Fitting an antibody to a bacterial histidine kinase

How does an antibody cover a surface where oily side chains lie among charged and polar ones? This site on a bacterial histidine kinase mixes them across strands and loops, so burying the former risks cutting the latter off from water. Structures and effects alike come from computation here, not from experiment.

The target sequence: MSVNELDKLIKDIVVLATELKNKFTHEVSAPVNYACIFAQKQEEYEDLIRAAARLDTVIMEMTNGLLFELAGIETMSGTLKLLKIRQPDPTRPERGYADFTVADFSGFKQAYLNKTGFKLIVRPQLKMEMIELM

The starting antibody variable domains: VH: EVQLVQSGAEVKKPGESLKISCKGSGYSLKYQWIGWVRQMPGKGLEWMGIINVDDSDTRYSPSFQGQVTISADKSISTAYLQWSSLKASDTAMYYCARFDWEEGALDFWGQGTLVTVSS VL: DIQMTQSPSSLSASVGDRVTITCRASQSVYNQLNWYQQKPGKAPKLLIYAASSLRSGVPSRFSGSGSGTDFTLTISSLQPEDFATYYCQQNQSLPLTFGQGTKVEVK

H: and L: mark the heavy and light chains, and unprefixed residues belong to the target. Numbering is sequential along each chain. Each variant is made from, and compared with, the best design so far, called the reference.

H:Phe108, in the third heavy loop, rests against Glu61. Does changing H:phenylalanine 108 to isoleucine improve or spoil predicted binding? It spoils it badly, and the edit is dropped. No reliable bound arrangement emerges, so we can only suspect that the flat ring offers support a branched chain cannot.

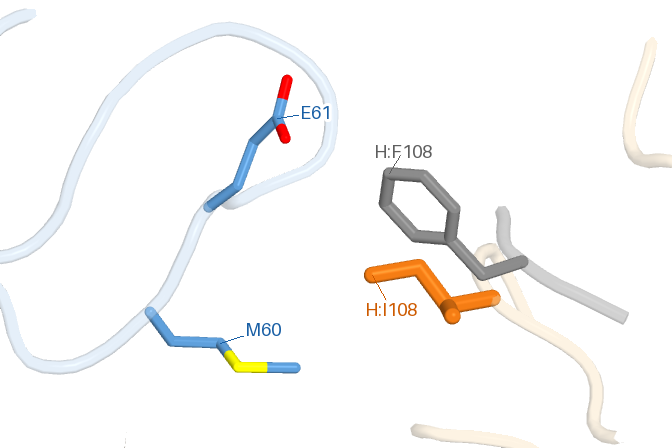
H:phenylalanine 108 (gray) to isoleucine (orange), with the target's Met60 and Glu61 in blue. Dashes in these pictures mark polar contacts in a single prediction; the text goes by what most predictions agree on, which may be fewer bonds.

The framework residue L:Tyr49 touches Thr63 and hydrogen-bonds to Asn64. What happens if we change L:tyrosine 49 to arginine? Predicted binding falls sharply, and the reference stands. The antibody's placement becomes uncertain, though repulsion from nearby Arg86 is a plausible cause.

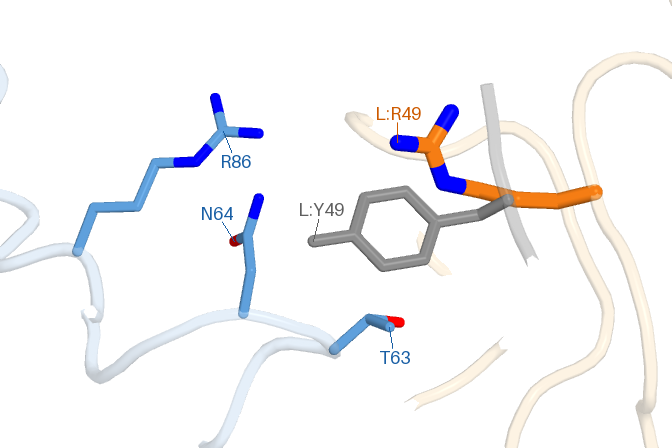
L:tyrosine 49 to arginine, beside Thr63, Asn64 and Arg86.

H:Trp101, in the third heavy loop, lies against Tyr34 and Met62 while its backbone hydrogen-bonds to Arg123. Does H:tryptophan 101 to leucine improve or worsen modelled binding? It worsens it greatly, so tryptophan stays. There is no dependable structure to inspect, but leucine may be too small to span this patch.

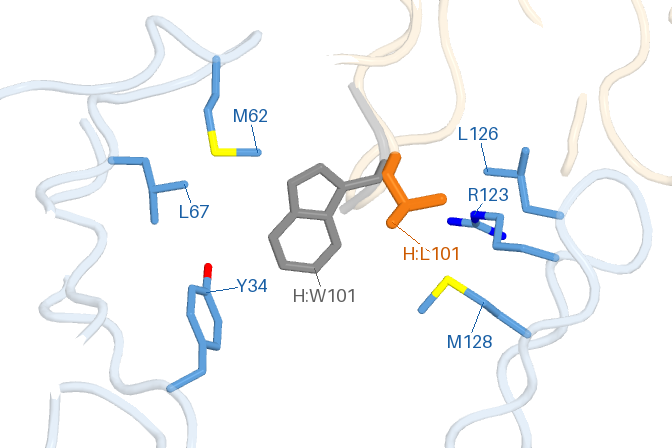
H:tryptophan 101 to leucine, with Tyr34, Met62 and Arg123.

H:Tyr31, in the first heavy loop, covers Ile59, Met60 and Leu82. Does H:tyrosine 31 to aspartate gain or lose computed affinity? It loses affinity and is set aside. The complex cannot be modelled with confidence; a small charged group probably makes a poor cover for hydrophobic residues.

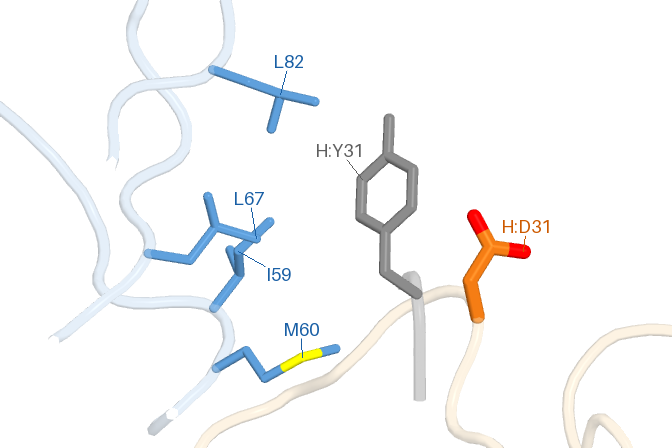
H:tyrosine 31 to aspartate, near Ile59, Met60 and Leu82.

H:Glu102, in the third heavy loop, forms a salt bridge with Lys84 and hydrogen-bonds to Tyr34, Tyr97 and, through its backbone, Arg123. Does H:glutamate 102 to tyrosine help or harm? Neither, by prediction, so the reference holds. The ring meets Tyr34, Tyr97 and Met130, a hydrogen bond to Asp99 forms, and the backbone bond survives. These gains may offset the lost salt bridge.

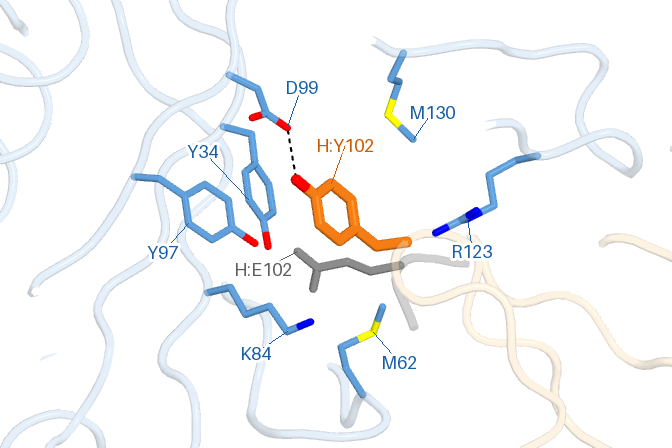
H:glutamate 102 to tyrosine, among Tyr34, Lys84, Tyr97, Asp99 and Met130.

Return to H:Tyr31, over Ile59, Met60 and Leu82. What follows from H:tyrosine 31 to phenylalanine, which removes only the hydroxyl? Expected binding decreases, and tyrosine remains. The ring keeps Ile59 and Met60 but loses Leu82, suggesting poorer coverage of the patch in this setting.

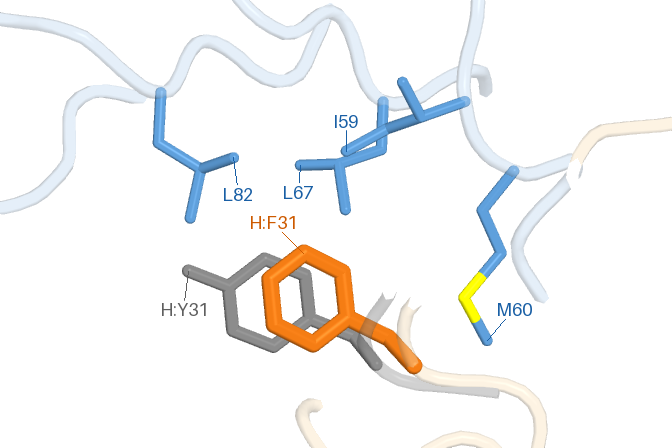
H:tyrosine 31 to phenylalanine, with Ile59, Met60 and Leu82.

In the same loop, H:Trp33 leans on Gln125 and Leu126. Is H:tryptophan 33 to tyrosine better or worse? Predicted binding is worse, and the edit is discarded. Tyrosine reaches only Leu126, and although neighbours gain contacts, H:Arg59 loses its hydrogen bond to the Gln125 backbone. The larger ring may help seat this target loop.

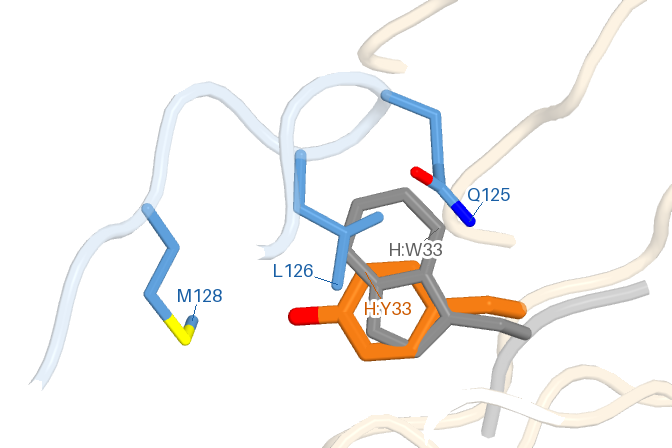
H:tryptophan 33 to tyrosine, beside Gln125, Leu126 and Met128.

L:Gln32, in the first light loop, just grazes Arg123. Does L:glutamine 32 to arginine raise or lower modelled affinity? Affinity is about conserved in the model, so glutamine stays. Arginine merely brushes Ile121 and Val122, probably too lightly to matter.

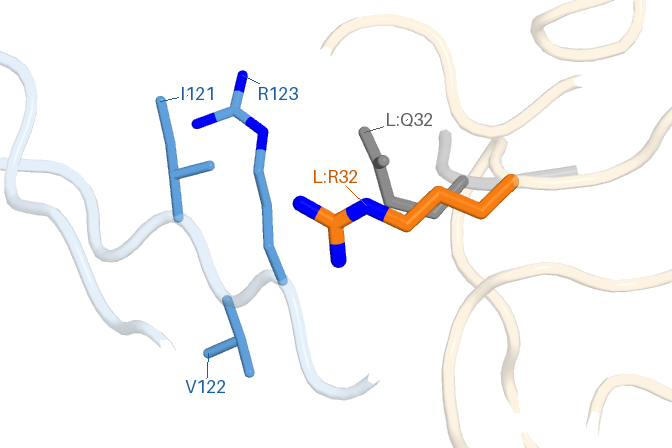
L:glutamine 32 to arginine, near Ile121, Val122 and Arg123.

Consider H:Trp33 again, against Gln125 and Leu126. Does H:tryptophan 33 to aspartate improve or spoil computed binding? It spoils it, and the reference stands. Aspartate retains only Leu126, the bond from H:Arg59 to Gln125 disappears again, and H:Lys30 loses its salt bridge with Glu69. Both replacements point to a need for bulk here.

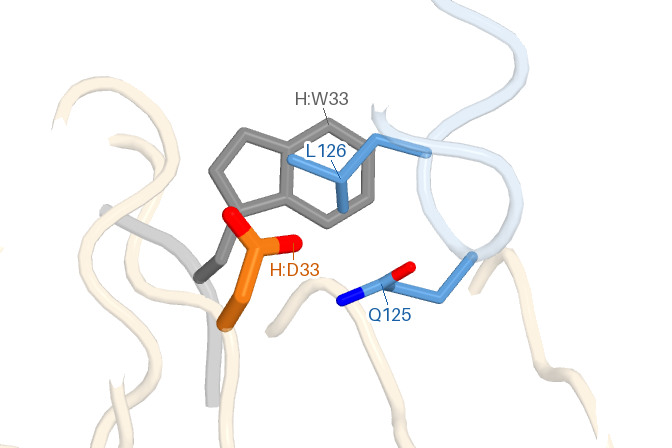
H:tryptophan 33 to aspartate, with Gln125 and Leu126.

H:Glu102 still engages Lys84, Tyr34, Tyr97 and Arg123. What happens with H:glutamate 102 to threonine? Predicted binding increases, and this variant becomes the reference. Threonine nestles against Tyr34 and Lys84, hydrogen-bonding to the lysine, while H:Tyr31 gains a hydrogen bond to Glu69. As tyrosine suggested, the charge seems dispensable; a compact hydroxyl-bearing group may satisfy Lys84 while costing less to pull out of water.

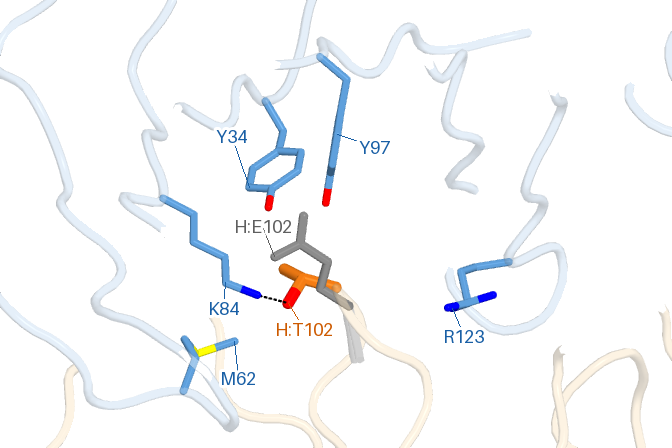
H:glutamate 102 to threonine, among Tyr34, Lys84, Tyr97 and Arg123.

H:Asp107, in the third heavy loop, hydrogen-bonds to both the backbone and side chain of Thr63. Does H:aspartate 107 to glycine strengthen or weaken expected binding? It weakens it, so aspartate stays. Glycine hardly reaches Thr63, and the missing bonds, perhaps with a looser loop, are the likely cost.

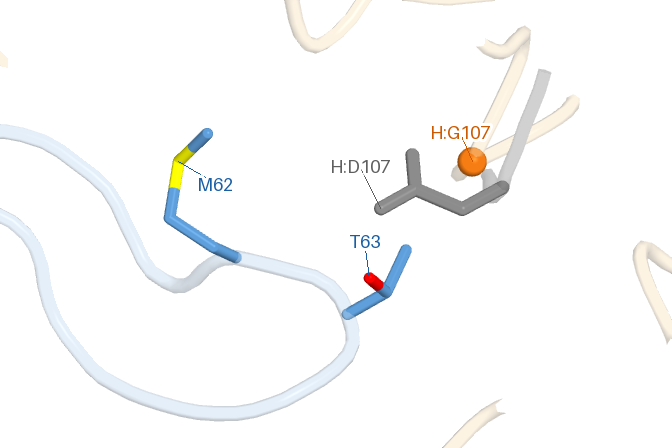
H:aspartate 107 to glycine, beside Met62 and Thr63.

L:Ser56, in the second light loop, has no lasting contact with the target. Does L:serine 56 to threonine gain or lose predicted affinity? Neither, and serine is retained. Threonine hydrogen-bonds to Gln87, but losses at Gln125 and Leu126 elsewhere may cancel the benefit.

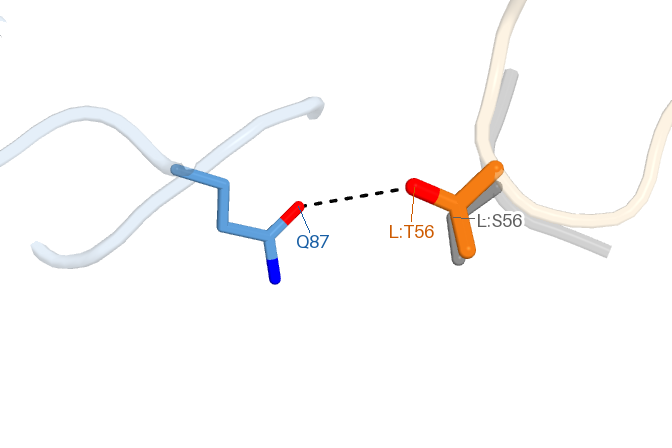
L:serine 56 to threonine, with Gln87.

H:Arg59, in the second heavy loop, hydrogen-bonds to the Gln125 backbone but sits near the similarly charged Lys127. Does H:arginine 59 to isoleucine help or harm modelled binding? It seems to do neither, leaving the reference unchanged. Isoleucine lies against Pro124 and Lys127, so new packing and relief from repulsion may balance the lost bond.

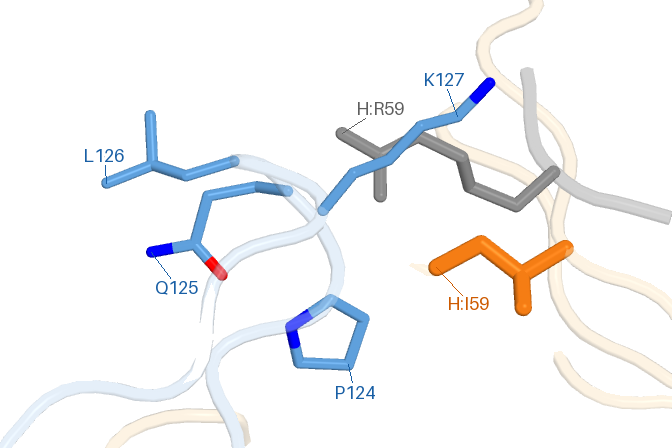
H:arginine 59 to isoleucine, near Pro124, Gln125 and Lys127.

Back in the framework, L:Tyr49 contacts Thr63 and hydrogen-bonds to Asn64. What does L:tyrosine 49 to leucine do? Computed binding increases, and the edit joins H:Thr102 in the reference. Leucine touches only Thr63, and H:Glu103 lets go of Asn64, but L:Ser52 and L:Ser53 gain hydrogen bonds to Thr91 and Asp89, respectively. A smaller, neutral side chain, unlike arginine, may let the second light loop settle closer.

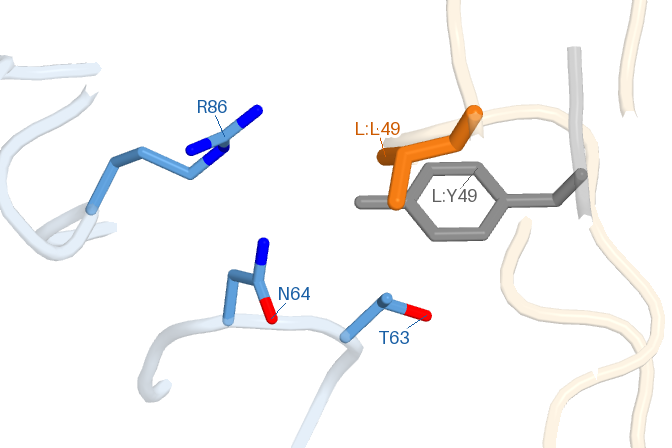
L:tyrosine 49 to leucine, beside Thr63, Asn64 and Arg86.

H:Gln32, in the first heavy loop, only skims Met60. Does H:glutamine 32 to leucine improve or worsen predicted binding? It looks neutral and is not kept. Leucine's contact is just as faint, so its hydrophobic surface probably goes unused.

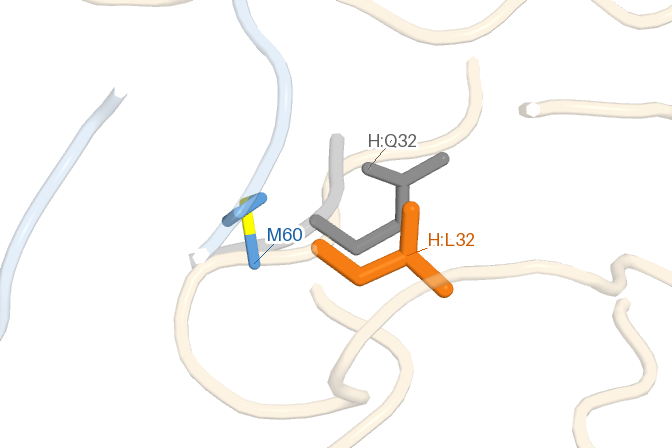
H:glutamine 32 to leucine, with Met60.

H:Tyr31 now rests on Met60 and Leu82. In this reference, does H:tyrosine 31 to phenylalanine gain or lose expected affinity? Neither, so tyrosine stays. The ring gives up Met60 but keeps Leu82, the contact it lost earlier. That may explain the different outcome, although neighbouring contacts also shift.

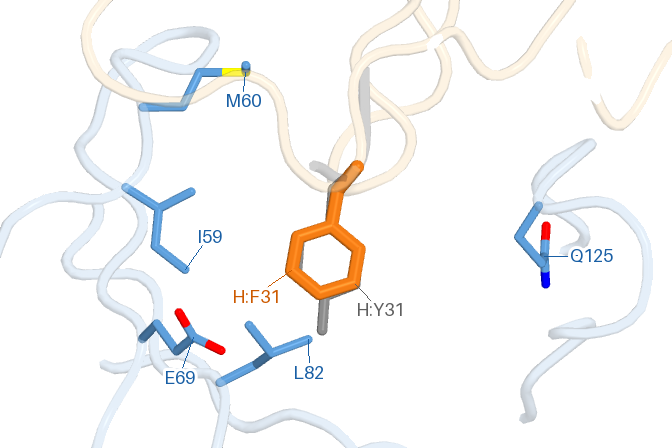
H:tyrosine 31 to phenylalanine, near Met60, Glu69 and Leu82.

H:Asp57, in the second heavy loop, lies against Lys127. Does H:aspartate 57 to proline improve or spoil modelled binding? It appears to do neither, and the reference holds. Proline also touches Lys127. Hydrogen bonds to Thr63 and Gln87 are lost elsewhere, and the contacts do not explain why that costs so little.

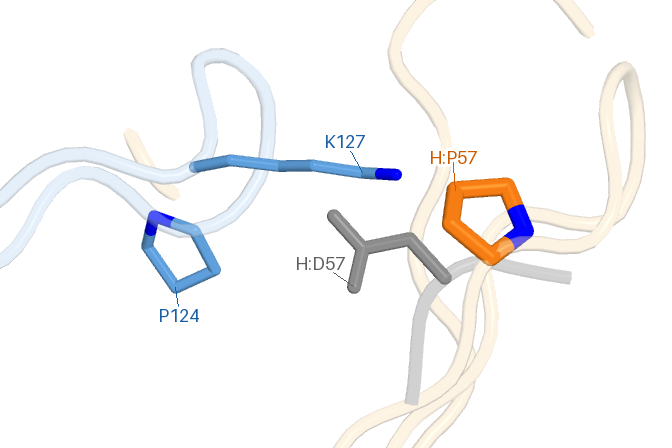
H:aspartate 57 to proline, beside Pro124 and Lys127.

The best design overall carries H:glutamate 102 to threonine and L:tyrosine 49 to leucine. It is predicted to bind far better than the start, with a confidently modelled interface.

Its sequence: VH: EVQLVQSGAEVKKPGESLKISCKGSGYSLKYQWIGWVRQMPGKGLEWMGIINVDDSDTRYSPSFQGQVTISADKSISTAYLQWSSLKASDTAMYYCARFDWTEGALDFWGQGTLVTVSS VL: DIQMTQSPSSLSASVGDRVTITCRASQSVYNQLNWYQQKPGKAPKLLILAASSLRSGVPSRFSGSGSGTDFTLTISSLQPEDFATYYCQQNQSLPLTFGQGTKVEVK

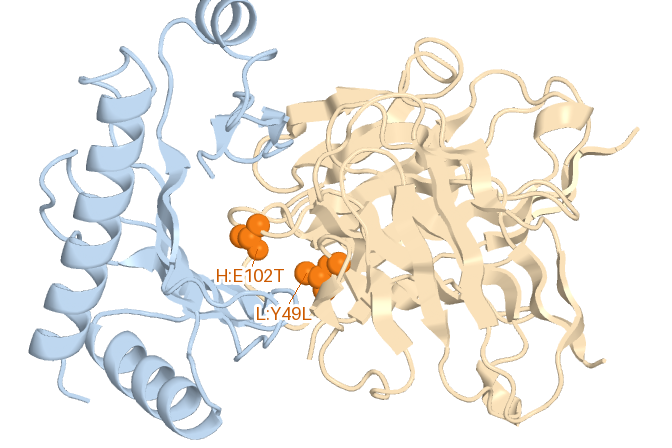
The whole final complex, with the target pale blue, the antibody pale orange, and H:Thr102 and L:Leu49 as orange spheres.

What, then, does this target want? The predictions favor an interface centred on the third heavy loop: a broad aromatic at H:101 over Tyr34, Met62 and Leu82, a small neutral hydrogen-bonding residue at H:102 beside Lys84, aspartate at H:107 holding Thr63, and phenylalanine at H:108. In the final model H:Asp100 also bonds to Thr63, while H:Glu103 pairs with Lys84 and Arg86, H:Lys30 with Glu69, and H:Asp55 with Lys127, though no edit tests these.

Around that centre, they favor an aromatic ring at H:31, most safely tyrosine, and a modest hydrophobic residue at L:49, with nearby serines reaching Asp89 and Thr91. Tryptophan is preferred at H:33, at least in the starting design. They argue against positive charge at L:49, aspartate at H:31 or H:33, aliphatic replacements for the rings at H:101 and H:108, and removing the side chain at H:107.